Client: The target is a MoaD/ThiS family protein from Planctomycetota: MKMQDHVKTVLKNDSQPDLGCGTLVVNLFAGLAEVAGTRQIQLDWKSGTAEVLRIQLGQICPSIVKLLSLSAIAIEHEVVDDTMLVCEGAEVNVFPPVSGG

The starting antibody Fv, numbered sequentially along each chain, is: VH: QVQLVQSGAEVKKPGASVKVSCKASGYTFTTYFLHWVRQAPGQGLEWMGWIDPGDGNTNFAQIFQGRVTLTRDTSISTAYMDLNRLKSDDTAVYYCARQFLEISPGKFSNRAVWGAGTTVTVSS VL: DIQMTQSPSSLSASVGDRVTITCQASQDIDTYLNWYQQQPGKAPKLLIYDASSLETGVPSRFSGSGSGTDFTFTISSLQPEDIGTYYCQQLYGPMTFGGGTKLEIK

Computed backbone of the complex, before any changes:
Amino acid sequence: MKMQDHVKTVLKNDSQPDLGCGTLVVNLFAGLAEVAGTRQIQLDWKSGTAEVLRIQLGQICPSIVKLLSLSAIAIEHEVVDDTMLVCEGAEVNVFPPVSGG
Amino acid sequence: QVQLVQSGAEVKKPGASVKVSCKASGYTFTTYFLHWVRQAPGQGLEWMGWIDPGDGNTNFAQIFQGRVTLTRDTSISTAYMDLNRLKSDDTAVYYCARQFLEISPGKFSNRAVWGAGTTVTVSS
Amino acid sequence: DIQMTQSPSSLSASVGDRVTITCQASQDIDTYLNWYQQQPGKAPKLLIYDASSLETGVPSRFSGSGSGTDFTFTISSLQPEDIGTYYCQQLYGPMTFGGGTKLEIK
């Protein structure tokens, strides 16, 4: 099986990607997944900022827009700000705020 | 400034097809979905579908499945709506509209920009 | 599909009156609701977004409120230029519109 490394360690070796060129798989957690009705959104993506990623996600799944505006985007387990460049094939996880906090 | 410029009025016979264009300017065409909405004379607004100009993916209202095709040409920032097998009750003004979705941490807005509309008349 | 039930279908009021229009969604749509004004022969014009936020350049006599399934649009003091048809639009899912409210000035 191919080994999938973090985007920050790009091209660890010549293992084959599971996803096609120019795609991104975004994992949604907790309330985001509930409101979206899915745990993952796949989209065509070469590169863009996390801000543009929010826009794309909100257009694909309109119901999550409000919660998404409150959610953290993490790339390879590191929370990033919206100016961060997101490259194709990155592991992207989106976490809503913890309720009841 | 964001603008959506639509093609001119069309007169068609029943059974024909129509292709309405919507040329976008003032923003990155591939970032935002375009929606198509129609309005028959004296009637309300009826959503037809959207297109993602980035990948060409589409979604349609059930009543238009199989009759409407949404396409785009990214080289000229233009979206197209094709409606086939026209009937007299397809007479309407057809609008393209872009949701102006802004999302940033702690803040969002979901506004809209509309084209001026394209009148399509279907008569014998 | 999310159905929007808008009331009333038509309304006649005098200049200076308070006008109220309602929309009810067939399911919880949070605050994902916009209000439009459409004058004859023109494209819809956005007045209120996100249930209660006033669009740039829209007079403060227009307001919106509500969340979940029940939404209200208000004109606090009707002006002659407010004539037209008003629509709500939900944006929680594939967009749908209320049936419209035709507003006439007595």
């Amino acid at each position: 099986m191919k080994m999938q490394d973090h985007v920050k360690t790009v091209l660890k070796n010549d293992s084959q990607p599971d996803l096609g060129c120019g795609t991104l798989v975004v994992n949604l957690f907790a309330g985001l997944a509930e409101v979206a009705g899915t745990r993952q959104i796949q989209l065509d993506w070469k590169s863009g900022t996390a801000e543009v990623l929010r826009i794309q996600l909100g257009q694909i799944c309109p119901s999550i827009v409000k919660l998404l505006s409150l959610s953290a985007i993490a790339i390879e387990h590191e929370v990033v700000d919206d100016t961060m460049l997101v490259c194709e094939g990155a592991e992207v996880n989106v976490f809503p705020p913890v309720s009841g906090g | 400034q964001v603008q959506l410029v639509q093609s001119g009025a069309e007169v068609k016979k029943p059974g024909a097809s129509v292709k309405v264009s919507c040329k976008a300017s003032g923003y990155t065409f591939t970032t935002y979905f375009l929606h198509w909405v129609r309005q028959a004379p004296g009637q309300g607004l009826e959503w037809m579908g959207w297109i993602d100009p980035g990948d060409g993916n589409t979604n349609f209202a059930q009543i238009f499945q199989g009759r409407v095709t949404l396409t785009r040409d990214t080289s000229i920032s233009t979206a197209y709506m094709d409606l086939n097998r026209l009937k007299s009750d397809d007479t309407a003004v057809y609008y393209c509209a872009r949701q102006f979705l802004e999302i940033s941490p702690g803040k969002f807005s979901n506004r809209a920009v509309w084209g001026a509309g394209t009148t399509v008349t279907v008569s014998s | 599909d999310i159905q929007m039930t808008q009331s009333p279908s038509s309304l006649s009021a005098s200049v200076g009156d308070r006008v109220t229009i309602t929309c009810q969604a067939s399911q919880d749509i949070d605050t994902y609701l916009n209000w439009y004004q459409q004058q004859p022969g023109k494209a819809p014009k956005l007045l209120i977004y996100d249930a209660s936020s006033l669009e740039t350049g829209v007079p403060s006599r227009f307001s919106g409120s509500g969340s979940g399934t029940d939404f209200t649009f208000t004109i606090s003091s009707l002006q002659p230029e407010d004539i037209g048809t008003y629509y709500c639009q939900q944006l929680y899912g594939p967009m749908t519109f209320g049936g419209g409210t035709k507003l006439e000035i007595k």

Consultant: Every structure and change in binding discussed here is computed rather than measured.

Client: The first trial is heavy-chain F33->V. In CDR-H1, F33 rests against target Q59 and I60, with a backbone hydrogen bond to Q59.

Consultant: Predicted affinity is far lower, and no reliable binding arrangement emerges. Valine is probably too short to replace the ring.

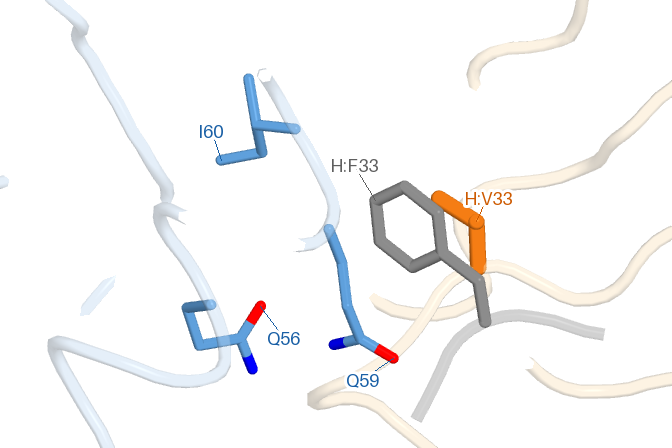
Heavy-chain F33->V is overlaid on the earlier pose near target Q56, Q59 and I60, with the old side chain gray, the new orange and target residues blue. The close-ups each come from a single predicted structure, whose polar contacts are dashed; the discussion ignores those that don't recur across predictions.

Client: What about heavy-chain F108->I? This CDR-H3 ring lies against target V65, K66 and S69.

Consultant: It comes out behind in the prediction. Isoleucine reaches the same residues, but heavy-chain P105 loses target D82. A flat ring may support the loop better.

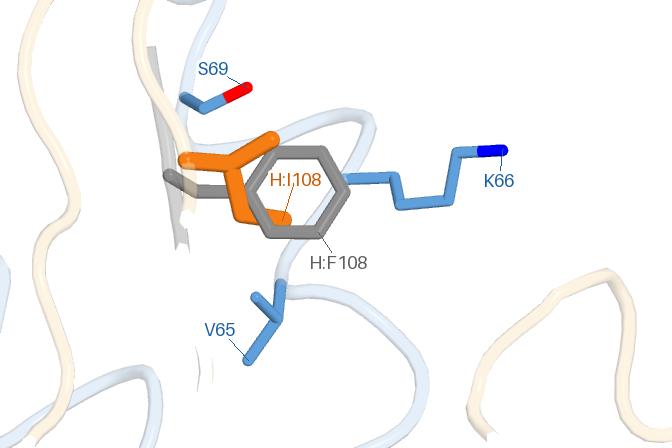
Heavy-chain F108->I is shown with target V65, K66 and S69.

Client: Next is heavy-chain T31->Q. In CDR-H1, T31 touches target I55 and makes a backbone hydrogen bond to Q59.

Consultant: That ranks worse. The bond survives, but the I55 contact goes. A long polar side chain seems a poor match for that hydrophobic spot.

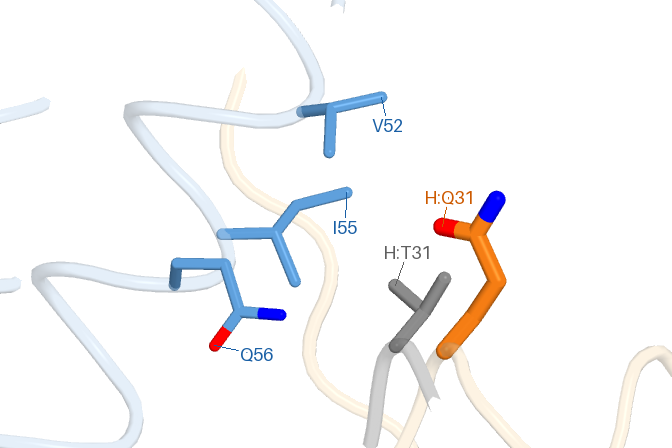
Heavy-chain T31->Q appears beside target V52, I55 and Q56.

Client: Does heavy-chain F33->Y, adding a hydroxyl to the ring against target Q59 and I60, matter?

Consultant: It is predicted to be strongly deleterious, leaving the complex uncertain. Together with valine, this suggests a snug site that suits phenylalanine's size and nonpolar edge.

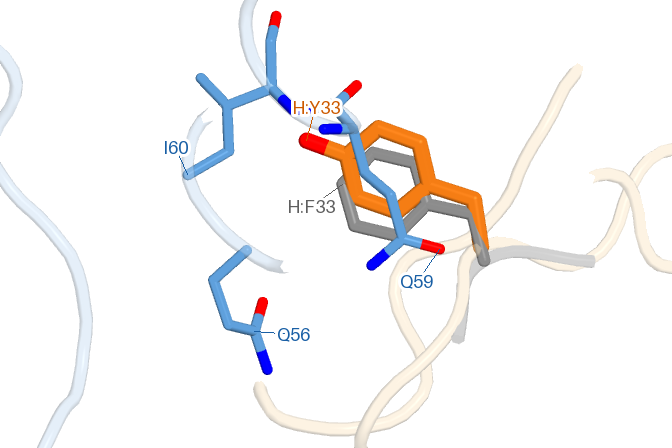
Heavy-chain F33->Y is overlaid on the earlier pose near target Q56, Q59 and I60.

Client: Now heavy-chain F108->Y comes with light-chain Y32->R and G93->N. F108 covers target V65, K66 and S69, and G93 grazes P62. Y32, in CDR-L1, leans on target S63 and K66 and hydrogen-bonds to the backbone of S63, V65 and K66.

Consultant: The combination is far inferior by the score, with no dependable placement. Arginine near target K66 could cause repulsion, but no single change is isolated.

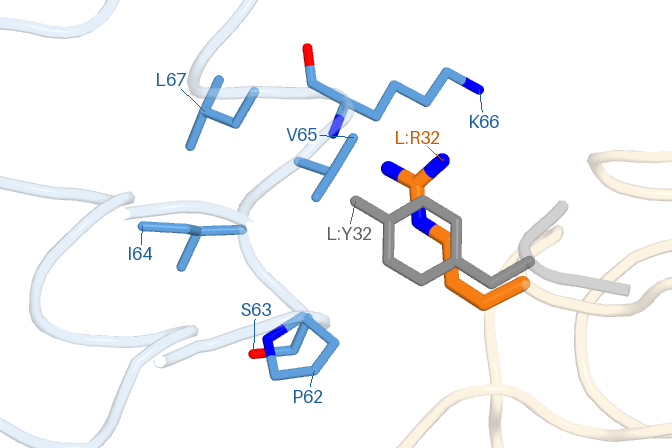
Light-chain Y32->R is overlaid on the earlier pose along target P62 through L67.

Client: How do heavy-chain F33->A, L101->T and K107->W fare? F33 meets target Q59 and I60. In CDR-H3, L101 contacts target G58 and V65, while K107 brushes S69.

Consultant: They rank far worse, and the binding mode is unresolved. Given the other F33 variants, losing that ring could suffice, though the other changes may contribute.

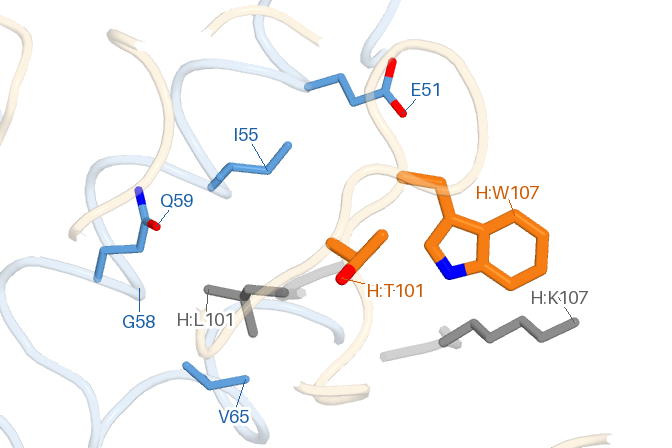
Heavy-chain K107->W and L101->T are overlaid on the earlier pose near target E51, I55, G58, Q59 and V65.

Client: Consider heavy-chain T31->P and S104->V with light-chain L91->Y. T31 contacts target I55 and Q59, S104 skims S69 and D82, and L91 skims P62.

Consultant: Predicted affinity is lower. Proline makes backbone hydrogen bonds to target Q56 and Q59 but gives up I55. The valine only grazes target S69, and the tyrosine P62. Lost hydrophobic contact is one possible cause.

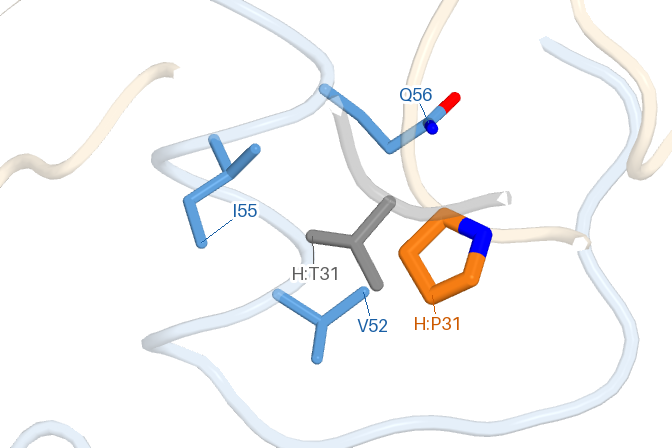
Heavy-chain T31->P is shown with target V52, I55 and Q56.

Client: And light-chain Y32->D, L91->Q and Y92->F? Y32 engages target S63, V65 and K66, and L91 brushes P62. Y92, in CDR-L3, rests on target S63 with a backbone-to-backbone hydrogen bond.

Consultant: This set comes out behind in the prediction. Aspartate forms a salt bridge with target K66, but Y32's hydrogen bonds disappear. F92 touches target S63 without the backbone bond, and Q91 stays marginal. The charge pair apparently cannot repay the losses.

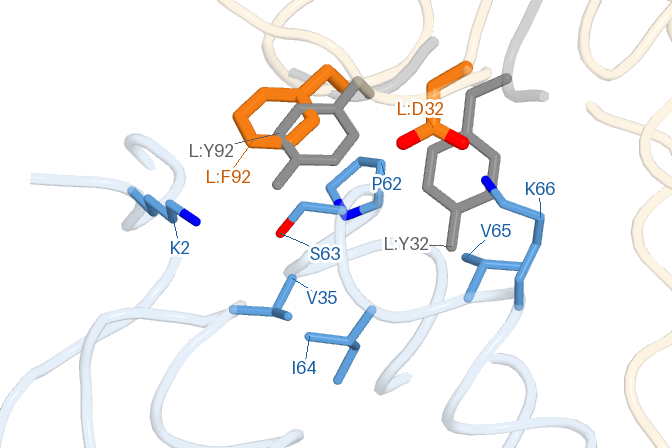
Light-chain Y32->D and Y92->F appear with target K2, V35 and P62 through K66.

Client: What happens with heavy-chain D52->V? This CDR-H2 aspartate only grazes target Q56.

Consultant: It ranks far worse. Valine makes no lasting target contact. So small a loss doesn't explain the drop, though the loop may need a polar residue here.

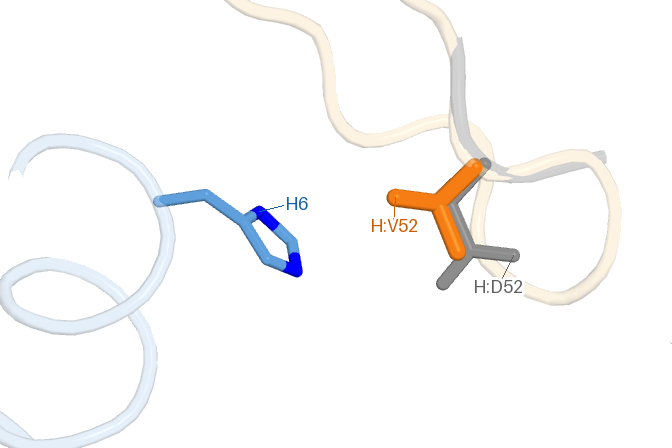
Heavy-chain D52->V is shown near target H6, with the old binder overlaid on the new pose.

Client: Then there is heavy-chain F100->D, at a CDR-H3 position without persistent target contact.

Consultant: It is predicted to be beneficial and becomes the baseline. Aspartate also stays off the target, so contacts offer no explanation. An effect on loop shape or charge is possible.

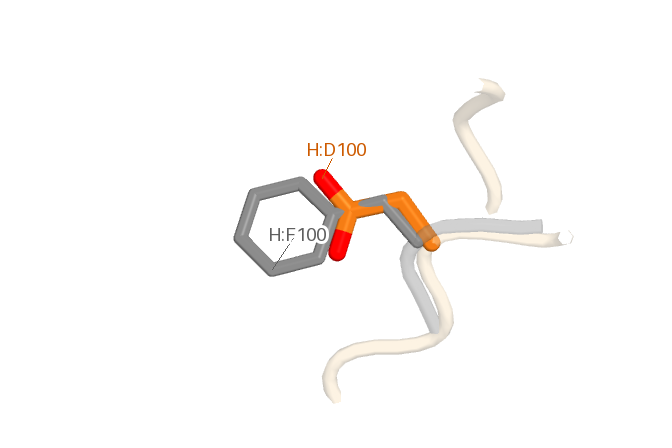
Heavy-chain F100->D is shown with the old binder overlaid on the new pose and no target residue close enough to draw.

Client: How does heavy-chain F108->Y do alone, replacing the ring against target V65, K66 and S69?

Consultant: It is predicted to be neutral, so the baseline stands. Tyrosine keeps V65 and K66 but not S69. Either aromatic ring seems acceptable, which points to the light-chain changes in the earlier combination containing it.

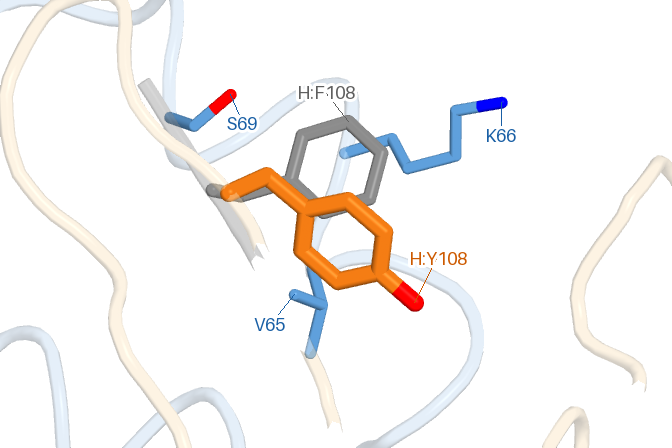
Heavy-chain F108->Y appears beside target V65, K66 and S69.

Client: What of heavy-chain Y32->A? This CDR-H1 tyrosine presses against target I55.

Consultant: Predicted affinity is much lower. Alanine merely brushes target Q59. Heavy-chain T31 also loses target I55 and a backbone bond to Q56, and light-chain Y32 no longer leans on target V65. The ring probably braces its surroundings as well as covering I55.

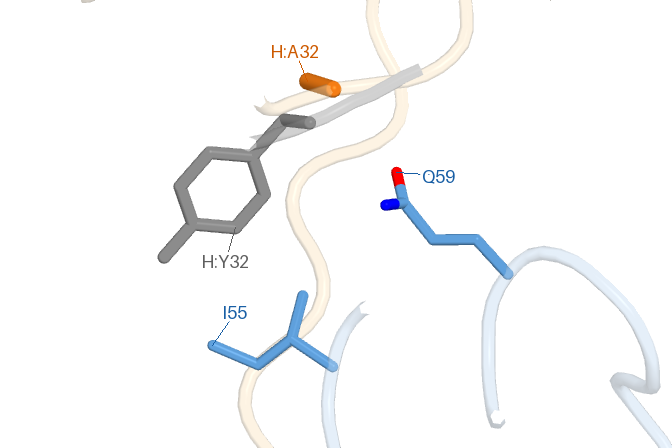
Heavy-chain Y32->A is shown with target I55 and Q59.

Client: Take heavy-chain T31->I, I103->F and K107->T. T31 contacts target I55, with backbone bonds to Q56 and Q59. I103, in CDR-H3, touches target R54, V65, L68 and S69, and K107 grazes S69.

Consultant: Together they are superior by the score and become the baseline. I31 adds target V52 and F103 adds I55, both keeping the old contacts. T107 remains peripheral, and heavy-chain P105 loses target R54 and D82. Broader hydrophobic coverage plausibly helps, though the credit cannot be divided.

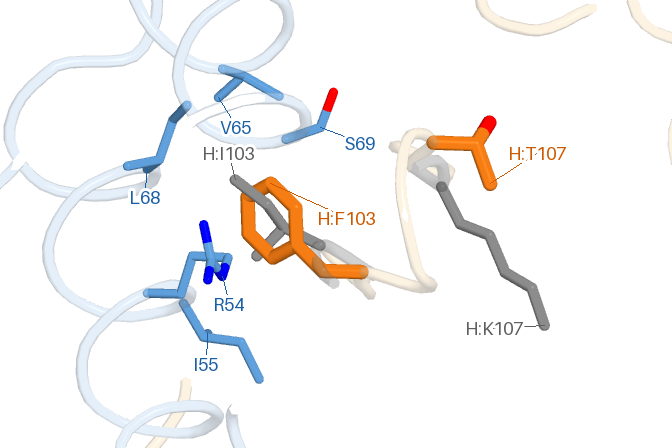
Heavy-chain I103->F and K107->T appear with target R54, I55, V65, L68 and S69.

Client: And heavy-chain L101->F, where leucine lies against target G58 and V65?

Consultant: It ranks worse. The ring meets target I55, G58 and Q59 but leaves V65. Heavy-chain F33 loses target I60, and light-chain D30 stops nestling against target K66. The extra bulk may disturb its neighbors.

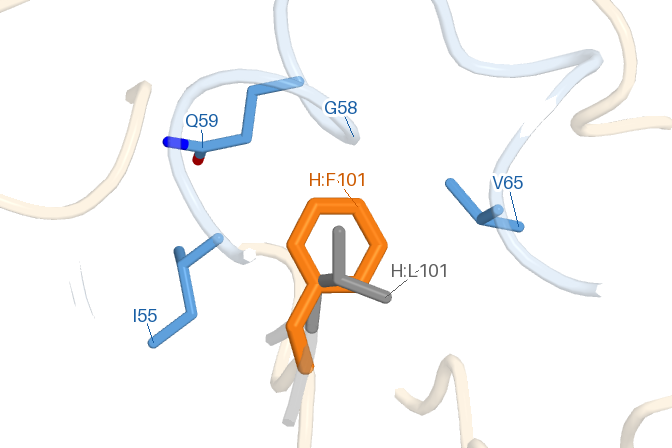
Heavy-chain L101->F is shown among target I55, G58, Q59 and V65.

Client: Next is heavy-chain Q99->L. This CDR-H3 glutamine makes only glancing contact with target Q59.

Consultant: It comes out far behind in the prediction. Leucine has no stable contact, and the antibody repositions. Light-chain D50 gains a salt bridge to target K66, but heavy-chain F103 loses target R54 and L68, and heavy-chain F108 loses target V65. Glutamine may help hold this particular arrangement.

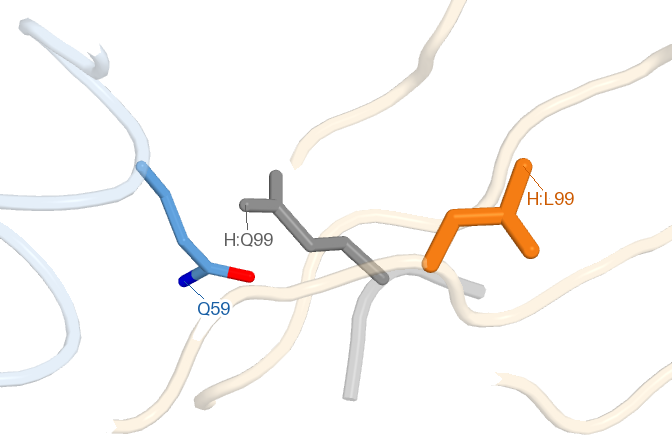
Heavy-chain Q99->L appears beside target Q59.

Client: Suppose heavy-chain L101->F, F108->Y and R111->K come together. L101 touches target G58 and V65, F108 touches V65, K66 and S69, and R111 makes no regular contact.

Consultant: The result is inferior by the score. F101 meets target G58, P62 and V65, Y108 drops S69, and K111 stays clear. As the antibody moves, heavy-chain F33 loses target I60, and light-chain Y92 loses its backbone bond to target S63. Crowding by F101 is again plausible.

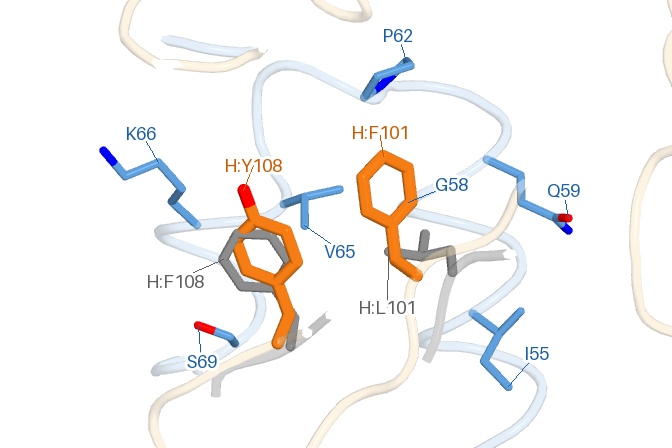
Heavy-chain L101->F and F108->Y are shown with target I55, G58, Q59, P62, V65, K66 and S69.

Client: What about heavy-chain D52->N, D55->N and E102->V? In CDR-H2, D52 skims target H6 and Q56, and D55 sits against the like-charged target D44. E102 has no consistent contact.

Consultant: Predicted affinity is higher, making this the baseline. N52 hydrogen-bonds to target Q56, N55 contacts L19 and D44, and V102 stays clear. The antibody resettles, with heavy-chain I31 reaching target P17 and light-chain D50 pairing with target K66. Heavy-chain F103 loses target I55, and heavy-chain F108 loses target K66 and S69. Amides probably relieve repulsion while preserving polarity, though no change is isolated.

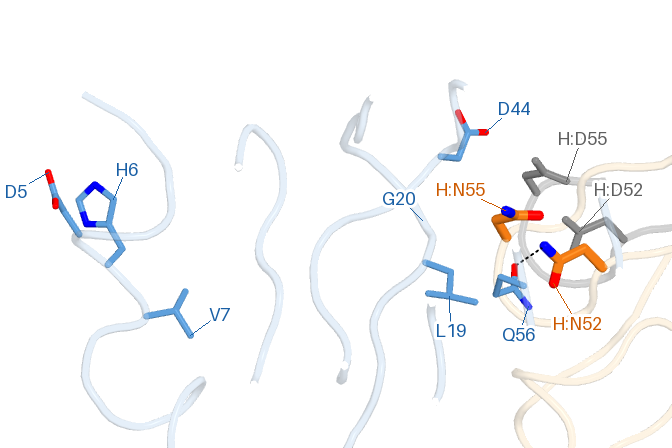
Heavy-chain D55->N and D52->N appear with target D5, H6, V7, L19, G20, D44 and Q56.

Client: How do heavy-chain Q99->L, L101->F and F108->Y compare? Q99 brushes target Q59, L101 now touches Q59 and V65, and F108 has no steady partner.

Consultant: They rank about the same, and the baseline stays. F101 meets target V65 and K66, while L99 and Y108 make no lasting contact. The altered arrangement may tolerate changes that were costly before, or their effects may offset each other.

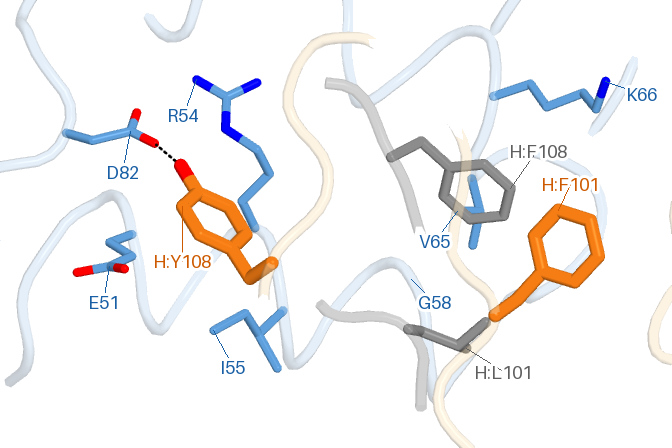
Heavy-chain L101->F and F108->Y are shown with target E51, R54, I55, G58, V65, K66 and D82.

Client: Which design is best overall?

Consultant: The one carrying heavy-chain T31->I, D52->N, D55->N, F100->D, E102->V, I103->F and K107->T. It ranks far better than the start, with a confidently predicted interface: VH: QVQLVQSGAEVKKPGASVKVSCKASGYTFTIYFLHWVRQAPGQGLEWMGWINPGNGNTNFAQIFQGRVTLTRDTSISTAYMDLNRLKSDDTAVYYCARQDLVFSPGTFSNRAVWGAGTTVTVSS VL: DIQMTQSPSSLSASVGDRVTITCQASQDIDTYLNWYQQQPGKAPKLLIYDASSLETGVPSRFSGSGSGTDFTFTISSLQPEDIGTYYCQQLYGPMTFGGGTKLEIK

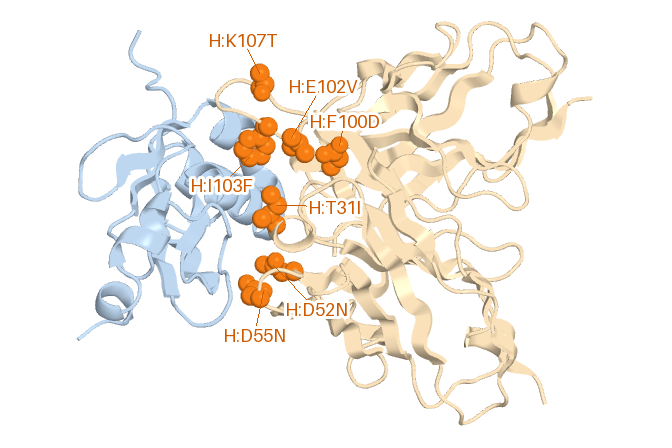
The whole final complex has the target pale blue, the binder pale orange and side chains that differ from the start as orange spheres.

Client: What does this target want from a binder?

Consultant: The predictions favor hydrophobic and aromatic coverage of its helical surface. On the heavy chain, that means phenylalanine at 33 against target Q59 and I60, and tyrosine at 32 against target I55. Heavy-chain I31 near target P17 and V52, L101 on V65, and F103 on V65 and S69 complete the patch.

They also favor neutral hydrogen-bonding groups at heavy-chain 52, 55 and 57, facing target Q56 and D44. Light-chain Y32 and Y92 hold the target backbone around S63, while light-chain T31 and D50 give target K66 a hydrogen bond and an opposite charge.

They argue against replacing heavy-chain F33, shrinking heavy-chain Y32 or putting valine at heavy-chain 52. Evidence from combined changes also discourages a charged residue at light-chain 32 and an acid facing target D44. Heavy-chain Q99->L and L101->F are predicted to be costly alone, and only neutral together with F108->Y on the final design.